Engineer: The binder covers a largely hydrophobic helix face and its neighbouring loops on the arginine repressor from an Acidobacteriota bacterium.

The target, possibly a single domain, is: MTPDQKILSVISGQDVTSQSQLKSLLAERGLHLNQSTLSRRLKALSVEKQQGAYRIVNQAGDSLPSATIISAPPNLVILRTPAGFAAALAYVVDQQISKDLIAGTVAGEDTVMIAIASPQMFQSAVREIKILLKLKD

The starting minibinder, 63 residues long, is: SPFRKKGMTLKEAMADMSKALEKMREKGEYTEEELKDHFDLAENVYDAAEKITGEKFPRSRLN

Predicted starting complex, target first:
């Protein structure tokens, strides 16, 4: 995993309520970032605190769509979902999308992490996921 | 682990989604447009799950 992918994995997998907590969780996973570097990466990833926990946010509008795709190149796609939807979405993605495009999925309560089979398949995988779930661009 | 529970079946996952939809309707924390968007996404998931299994799942609908 790249450093950015580790950050997204941690904040998508659990409620992280402070940068100090995030640094500790990342350190447990072998990633040691100083505060200024971590802050810069969070900003670049569009990660902000919402309702006391770090979330990936949509910067394009005032409301979030029900599901959004957040690309984490070269080989990770994240679906932000309504709470309680993630397991069902992960199941249908795993069963309906070719293993030539995706290697697998992991679901939290409101997040699905989708491992892309190879960097060359990234854009095709994103397109197929959008078609399957009928997501808007 | 905050990720999908070990051994969760598709039926259980679909039931969890339906329960979440019912809570959203009950809480009054969502606009009509937000609720419609959530239920529309759920319809896509119900359709895909039925295609996978050949079975129909009870659906929570905005109606």
């Amino acid at each position: 995993m790249t450093p950015d992918q580790k950050i997204l994995s941690v904040i998508s997998g659990q409620d992280v309520t402070s940068q100090s907590q995030l640094k500790s969780l990342l350190a447990e996973r072998g990633l040691h970032l100083n505060q200024s570097t971590l802050s810069r990466r969070l900003k670049a990833l569009s990660v902000e605190k919402q309702q006391g926990a770090y979330r990936i946010v949509n910067q394009a509008g005032d409301s979030l769509p029900s599901a959004t795709i957040i690309s984490a190149p070269p080989n990770l796609v994240i679906l932000r979902t309504p709470a309680g939807f993630a397991a069902a979405l992960a199941y249908v993605v795993d069963q309906q999308i070719s293993k030539d495009l995706i290697a697998g999925t992991v679901a939290g309560e409101d997040t699905v992490m989708i491992a892309i089979a190879s960097p060359q398949m990234f854009q095709s995988a994103v397109r197929e996921i959008k078609i399957l779930l009928k997501l808007k661009d | 682990s905050p990720f999908r529970k070990k051994g969760m079946t598709l039926k259980e996952a679909m039931a969890d989604m339906s329960k979440a939809l019912e809570k959203m309707r009950e809480k009054g924390e969502y606009t009509e447009e937000e609720l419609k968007d959530h239920f529309d996404l759920a319809e896509n998931v119900y359709d895909a799950a039925e295609k996978i299994t050949g079975e129909k799942f009870p659906r929570s609908r905005l109606n």

How do they meet?

Analyst: Every structure and outcome here is computed, and nothing is measured. The binder's first helix lays Leu10, Ala13, Met17 and Leu21 along the target from Gly84 to Tyr91. Its second helix runs from the target's Ser66 loop across Phe85 toward Gln96. Each candidate is compared with the reference, the best design so far.

Engineer: What does L10Q do in the first helix?

Analyst: Computed binding goes down. Leu10 rests against the target's Tyr91, whereas the glutamine candidate cannot be placed reliably. A polar amide probably suits that ring less well.

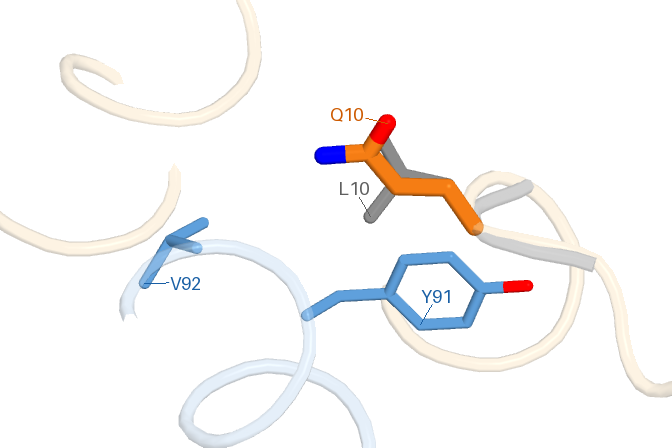
L10Q near Tyr91 and Val92, with the old side chain gray, the new one orange and target residues blue. Throughout, dashed lines are the polar contacts of just the one model drawn; a bond that most other predictions lack is treated as absent in the text.

Engineer: And V45D with A49G, in the second helix?

Analyst: That candidate ranks far lower, and its pose is uncertain. Val45 sits on the target's Ala88 and Leu89, while Ala49 grazes Val92. Burying a charge could be costly, and glycine could loosen the helix, but the effects aren't separated.

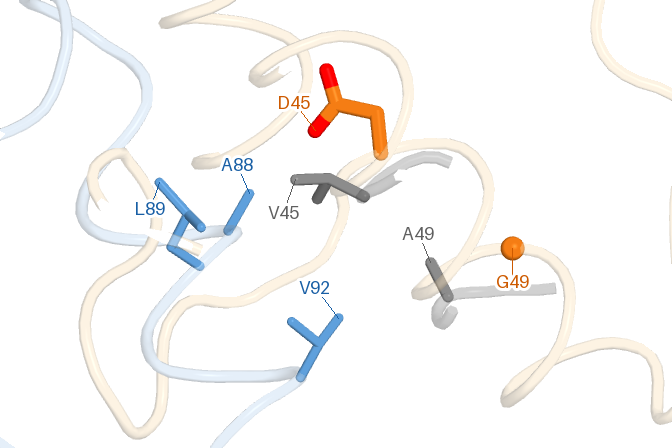
V45D and A49G beside target Ala88, Leu89 and Val92.

Engineer: What about A42L?

Analyst: It comes out far behind in the prediction. Ala42 meets the target's Phe85, and with leucine no dependable arrangement emerges. There may be room for little more than a methyl group.

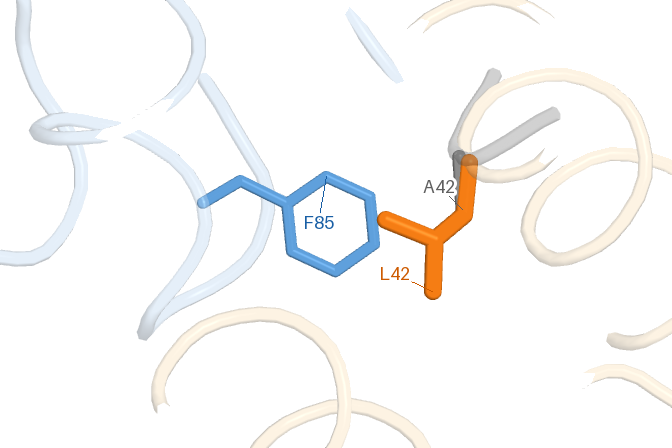
A42L beside target Phe85.

Engineer: How does I52S fare, late in the second helix?

Analyst: It ranks higher and becomes the reference. Isoleucine touches the target's Val92, Gln95 and Gln96, while serine keeps only Gln96. A small polar group may suit this polar edge, though the contacts alone don't explain the gain.

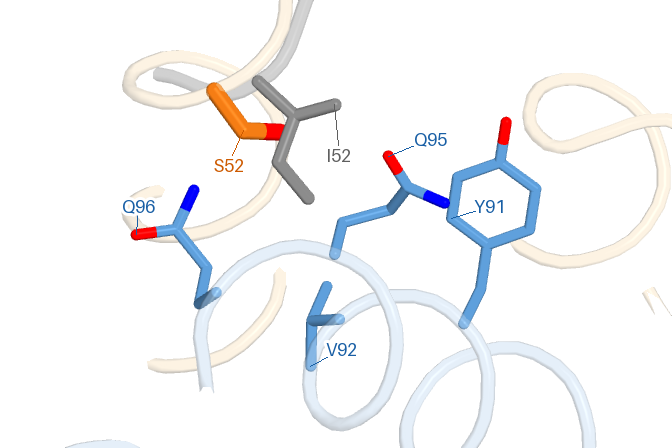
I52S near target Val92, Gln95 and Gln96.

Engineer: Suppose L41M and V45I come together?

Analyst: Computed binding drops sharply, leaving the placement in doubt. Leu41 nestles among the target's Ser66, Ala67, Pro82 and Phe85, and Val45 now reaches Ala88, Leu89 and Val92. Both replacements remain hydrophobic, which suggests that shape matters at one or both sites.

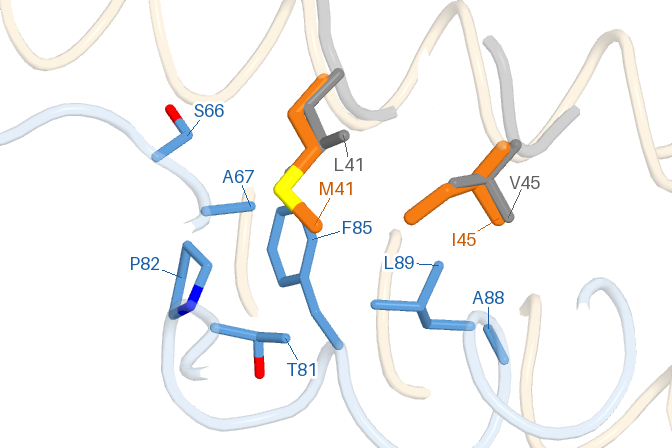
L41M and V45I near target Ser66, Pro82, Phe85 and Leu89.

Engineer: What happens with N44Y?

Analyst: This candidate is much less likely to bind, by the model. Asn44 hydrogen-bonds to the backbone of the target's Leu133 and lies against Lys134. Losing that amide may matter here, but the tyrosine complex is too uncertain to interpret.

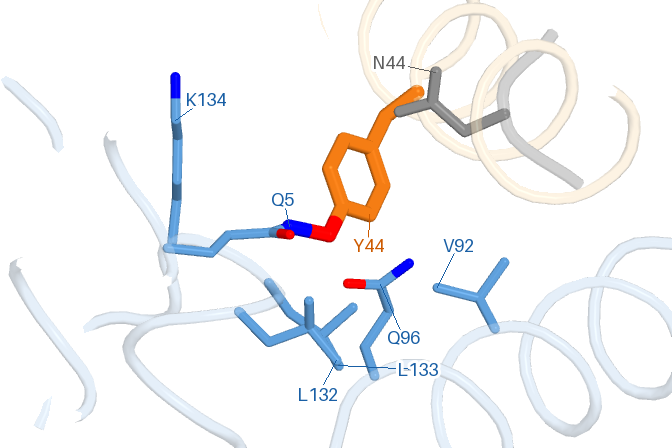
N44Y near target Leu132, Leu133 and Lys134.

Engineer: And M17F, back in the first helix?

Analyst: It ranks far lower, without a settled pose. Met17 makes a backbone-to-backbone hydrogen bond with the target's Gly84 and leans on Phe85 and Ala88. A rigid ring might prevent the close approach that flexible methionine allows.

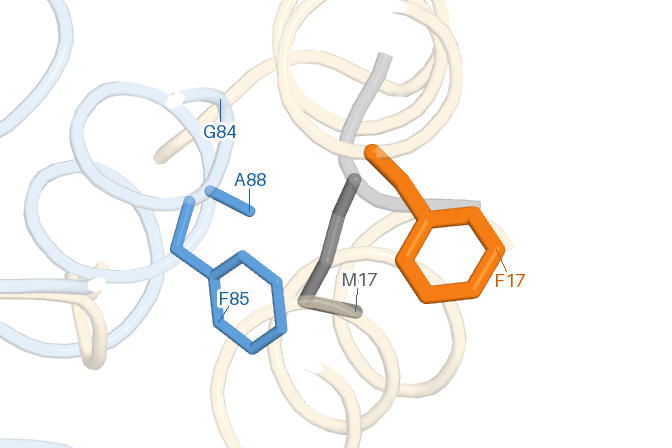
M17F beside target Gly84, Phe85 and Ala88.

Engineer: Where does S52E land?

Analyst: Behind the reference in the prediction. Glutamate touches the target's Gln95 as well as Gln96, so extra contact isn't enough. Its charge may lose some water without finding an opposite charge.

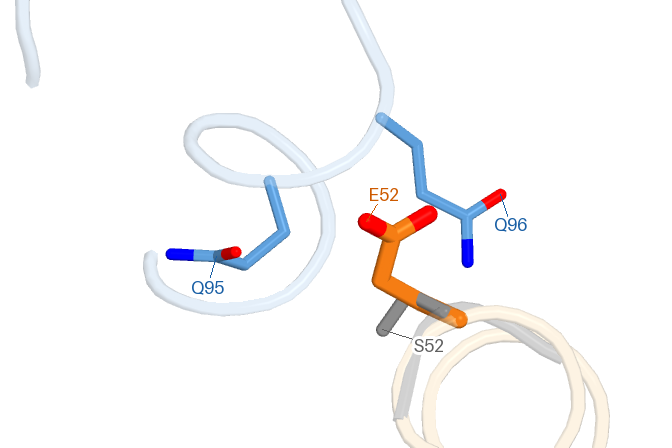
S52E beside target Gln95 and Gln96.

Engineer: What about E34D, early in the second helix?

Analyst: Computed binding falls steeply, and the docking becomes unreliable. Glu34 only brushes the target's Ser66, so contacts don't explain this. Aspartate's weaker preference for helices is one possibility.

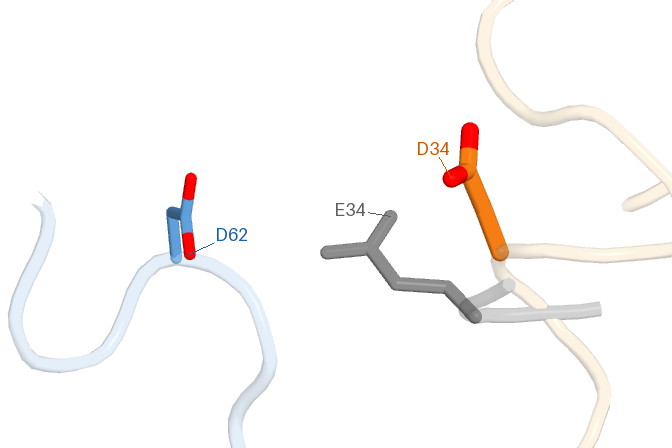
E34D near target Asp62.

Engineer: How about L41I with S52I?

Analyst: The pair ranks far lower, with no trustworthy placement. Branching nearer the backbone could spoil Leu41's fit between the target's Ser66 loop and Phe85. However, the earlier serine replacement is also undone, so the blame can't be assigned.

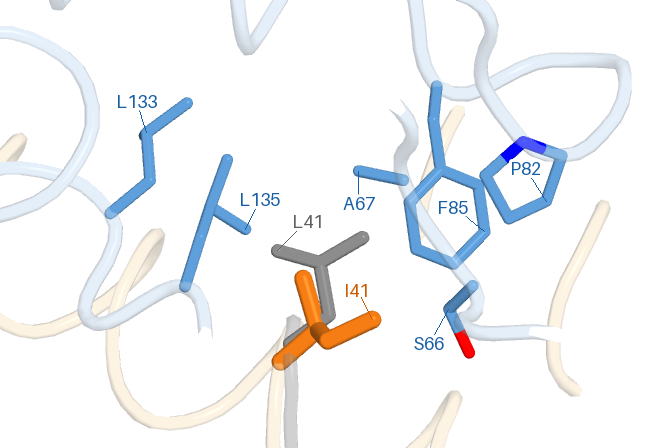
L41I among target Ser66, Ala67, Pro82 and Phe85.

Engineer: And V45L alone?

Analyst: It comes out far behind in the prediction. Leucine keeps the target's Leu89 and Val92 but loses Ala88, which the binder's Met14 now touches. The binder's Asn44 also stops resting against target Leu133. The longer side chain seems to disturb a close fit.

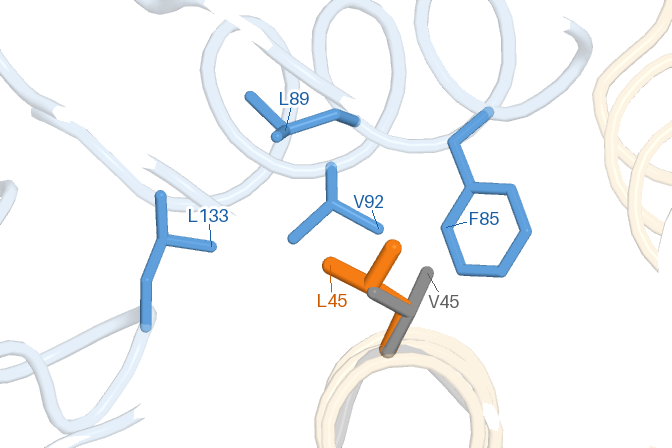
V45L near target Phe85, Leu89, Val92 and Leu133.

Engineer: What do S52I and E55K do together?

Analyst: They make binding much less likely, by the model, and the pose is unresolved. Ser52 touches the target's Gln96, while Glu55, in a binder loop, has no lasting target partner. The charge reversal might matter, but the contacts offer little explanation.

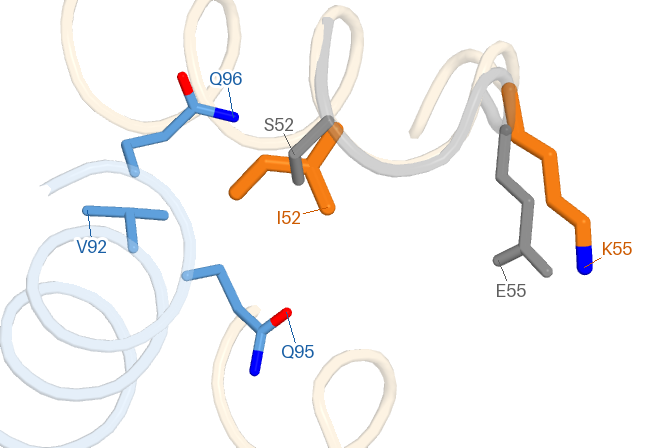
S52I and E55K with target Val92, Gln95 and Gln96.

Engineer: And F3L with D16E?

Analyst: Computed binding is about level, so neither is kept. Either side chain at binder loop position 3 touches the target's Val106. In the first helix, Glu16 reaches target Gly84, which Asp16 only skims, without a net benefit.

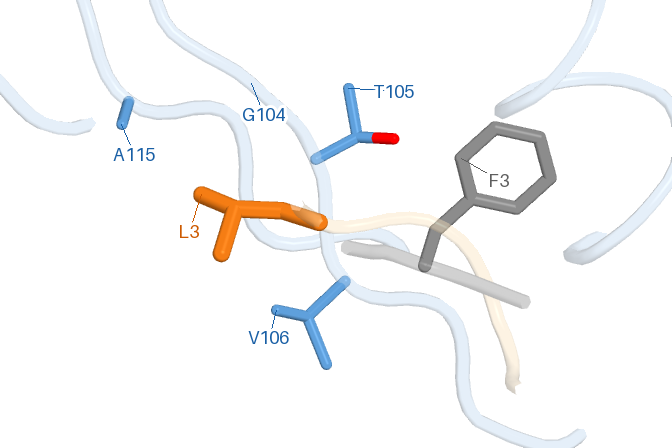
F3L near target Thr105 and Val106.

Engineer: What about D16Q with N44Y?

Analyst: That candidate comes out ahead in the prediction and becomes the reference. Gln16 settles against the target's Gly84. Tyr44 touches target Leu64, Leu133 and Lys134, hydrogen-bonding to the backbone of Leu132 instead of Leu133. The binder's Asp37 and Leu41 gain target Pro65 and Leu64 respectively, while packing loosens at target Ser66, Val92 and Gln96. Since N44Y alone ranks far lower, tyrosine appears to depend on Gln16, whose effect alone is unknown.

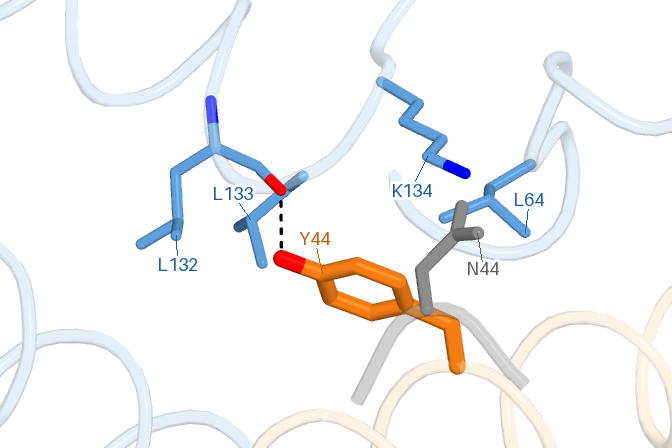
N44Y among target Leu64, Leu132, Leu133 and Lys134.

Engineer: How do A48V and S52I fare from there?

Analyst: Computed binding goes up, and both join the reference. Val48 keeps alanine's contact with the target's Val92 and adds Gln96. Ile52 lies against target Tyr91, Gln95 and Gln96, where serine only grazes the glutamines. The pose shifts, and the binder's Leu41 loses target Ala67. Isoleucine may fit better in this altered setting, though neither replacement earns the credit alone.

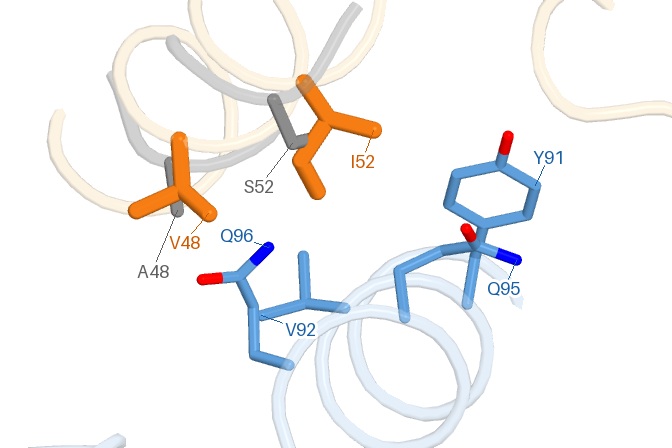
A48V and S52I beside target Tyr91, Val92, Gln95 and Gln96.

Engineer: What follows from Y44A with V45Y?

Analyst: A far lower rank, and no credible docking. Alanine cannot make Tyr44's hydrogen bond to the target's Leu132, and a ring replacing Val45 probably crowds target Ala88 and Leu89. Either could be responsible.

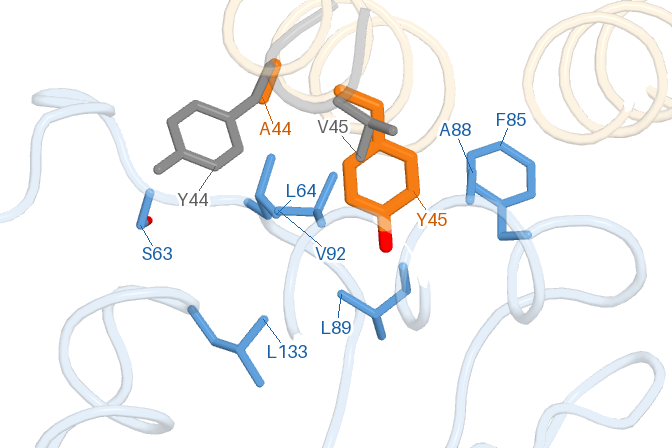
Y44A and V45Y near target Leu64, Ala88, Leu89 and Leu133.

Engineer: And A20M with H38I?

Analyst: The candidate falls far behind in the prediction, its placement unclear. Ala20 lightly touches the target from Ala83 to Phe85, where methionine may not fit. His38 hydrogen-bonds to target Ser66 and rests on Pro82, and isoleucine lacks its polar side chain. Both may contribute.

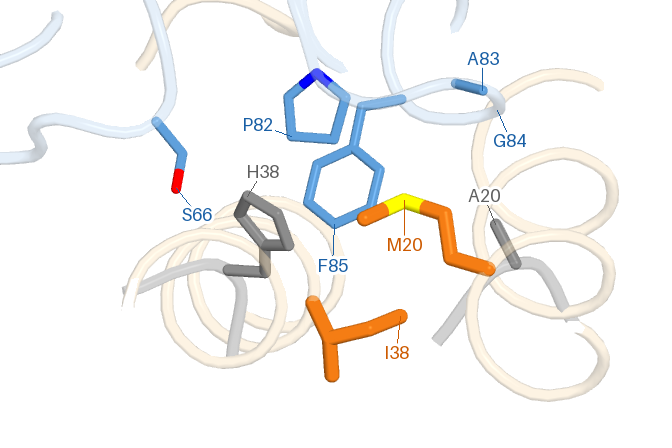
A20M and H38I near target Ser66, Pro82 and Phe85.

Engineer: What does H38N do?

Analyst: Computed binding goes down a long way. Asparagine retains the hydrogen bonding to the target's Ser66 and the contact with Pro82, but loses histidine's packing against Ser66. The ring's shape apparently matters too.

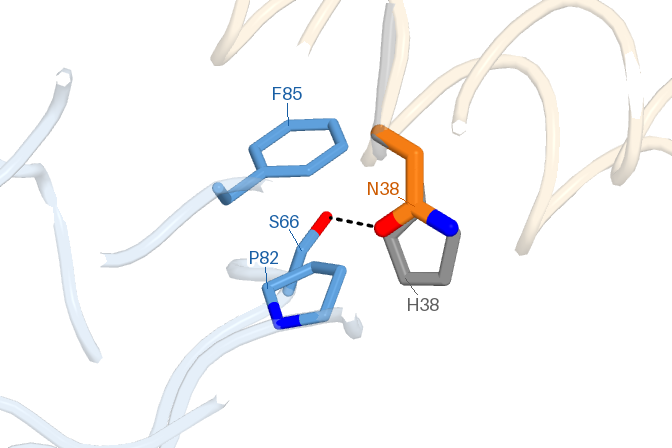
H38N beside target Ser66, Pro82 and Phe85.

Engineer: How about M17F with I52K?

Analyst: It ranks far lower and has no reliable pose. Phenylalanine again replaces the methionine beside the target's Gly84 and Phe85, while lysine brings charge where Ile52 meets Tyr91 and the glutamines. M17F might suffice, given its earlier result, so lysine's share is unknown.

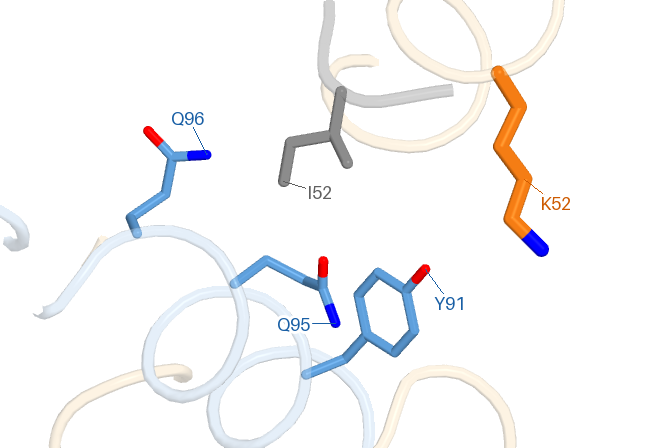
I52K near target Tyr91, Gln95 and Gln96.

Engineer: Which design is best overall?

Analyst: The one carrying D16Q, N44Y and A48V, with position 52 back to isoleucine. It ranks far above the start, and its interface is confidently predicted.

Its sequence is: SPFRKKGMTLKEAMAQMSKALEKMREKGEYTEEELKDHFDLAEYVYDVAEKITGEKFPRSRLN

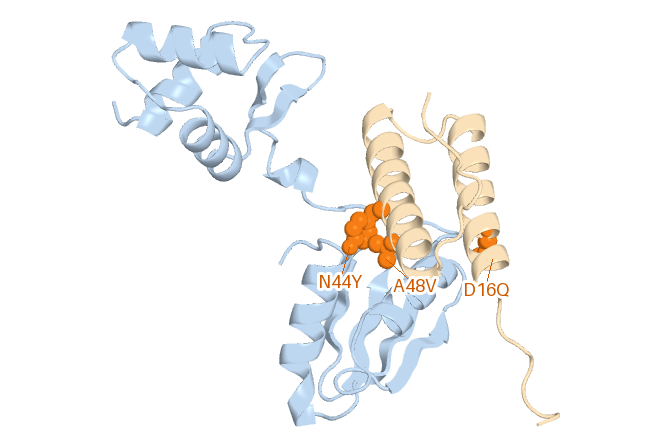
The final complex, target pale blue and binder pale orange, with the D16Q, N44Y and A48V side chains as orange spheres.

Engineer: So what does this target want from a binder?

Analyst: The predictions favor a closely fitted hydrophobic centre. That means flexible Met17, Leu21, Leu41 and small Ala42 around the target's Phe85, with Ala13 and compact Val45 by its Ala88, and Leu10 on its Tyr91. At the target's Ser66 loop, they favor His38, which offers both a ring and hydrogen bonding, beside a backbone bond from the binder's Asp37.

Around that centre, the favored binder residues come in pairs: neutral Gln16 with aromatic, hydrogen-bonding Tyr44, and branched, nonpolar Val48 with Ile52. Positions 44 and 52 need judging in context, since the same side chain appears in both higher- and lower-ranking candidates. The predictions argue against extra bulk at binder positions 42 and 45, phenylalanine at 17, glutamine at 10, aspartate at 34 and giving up the histidine at 38.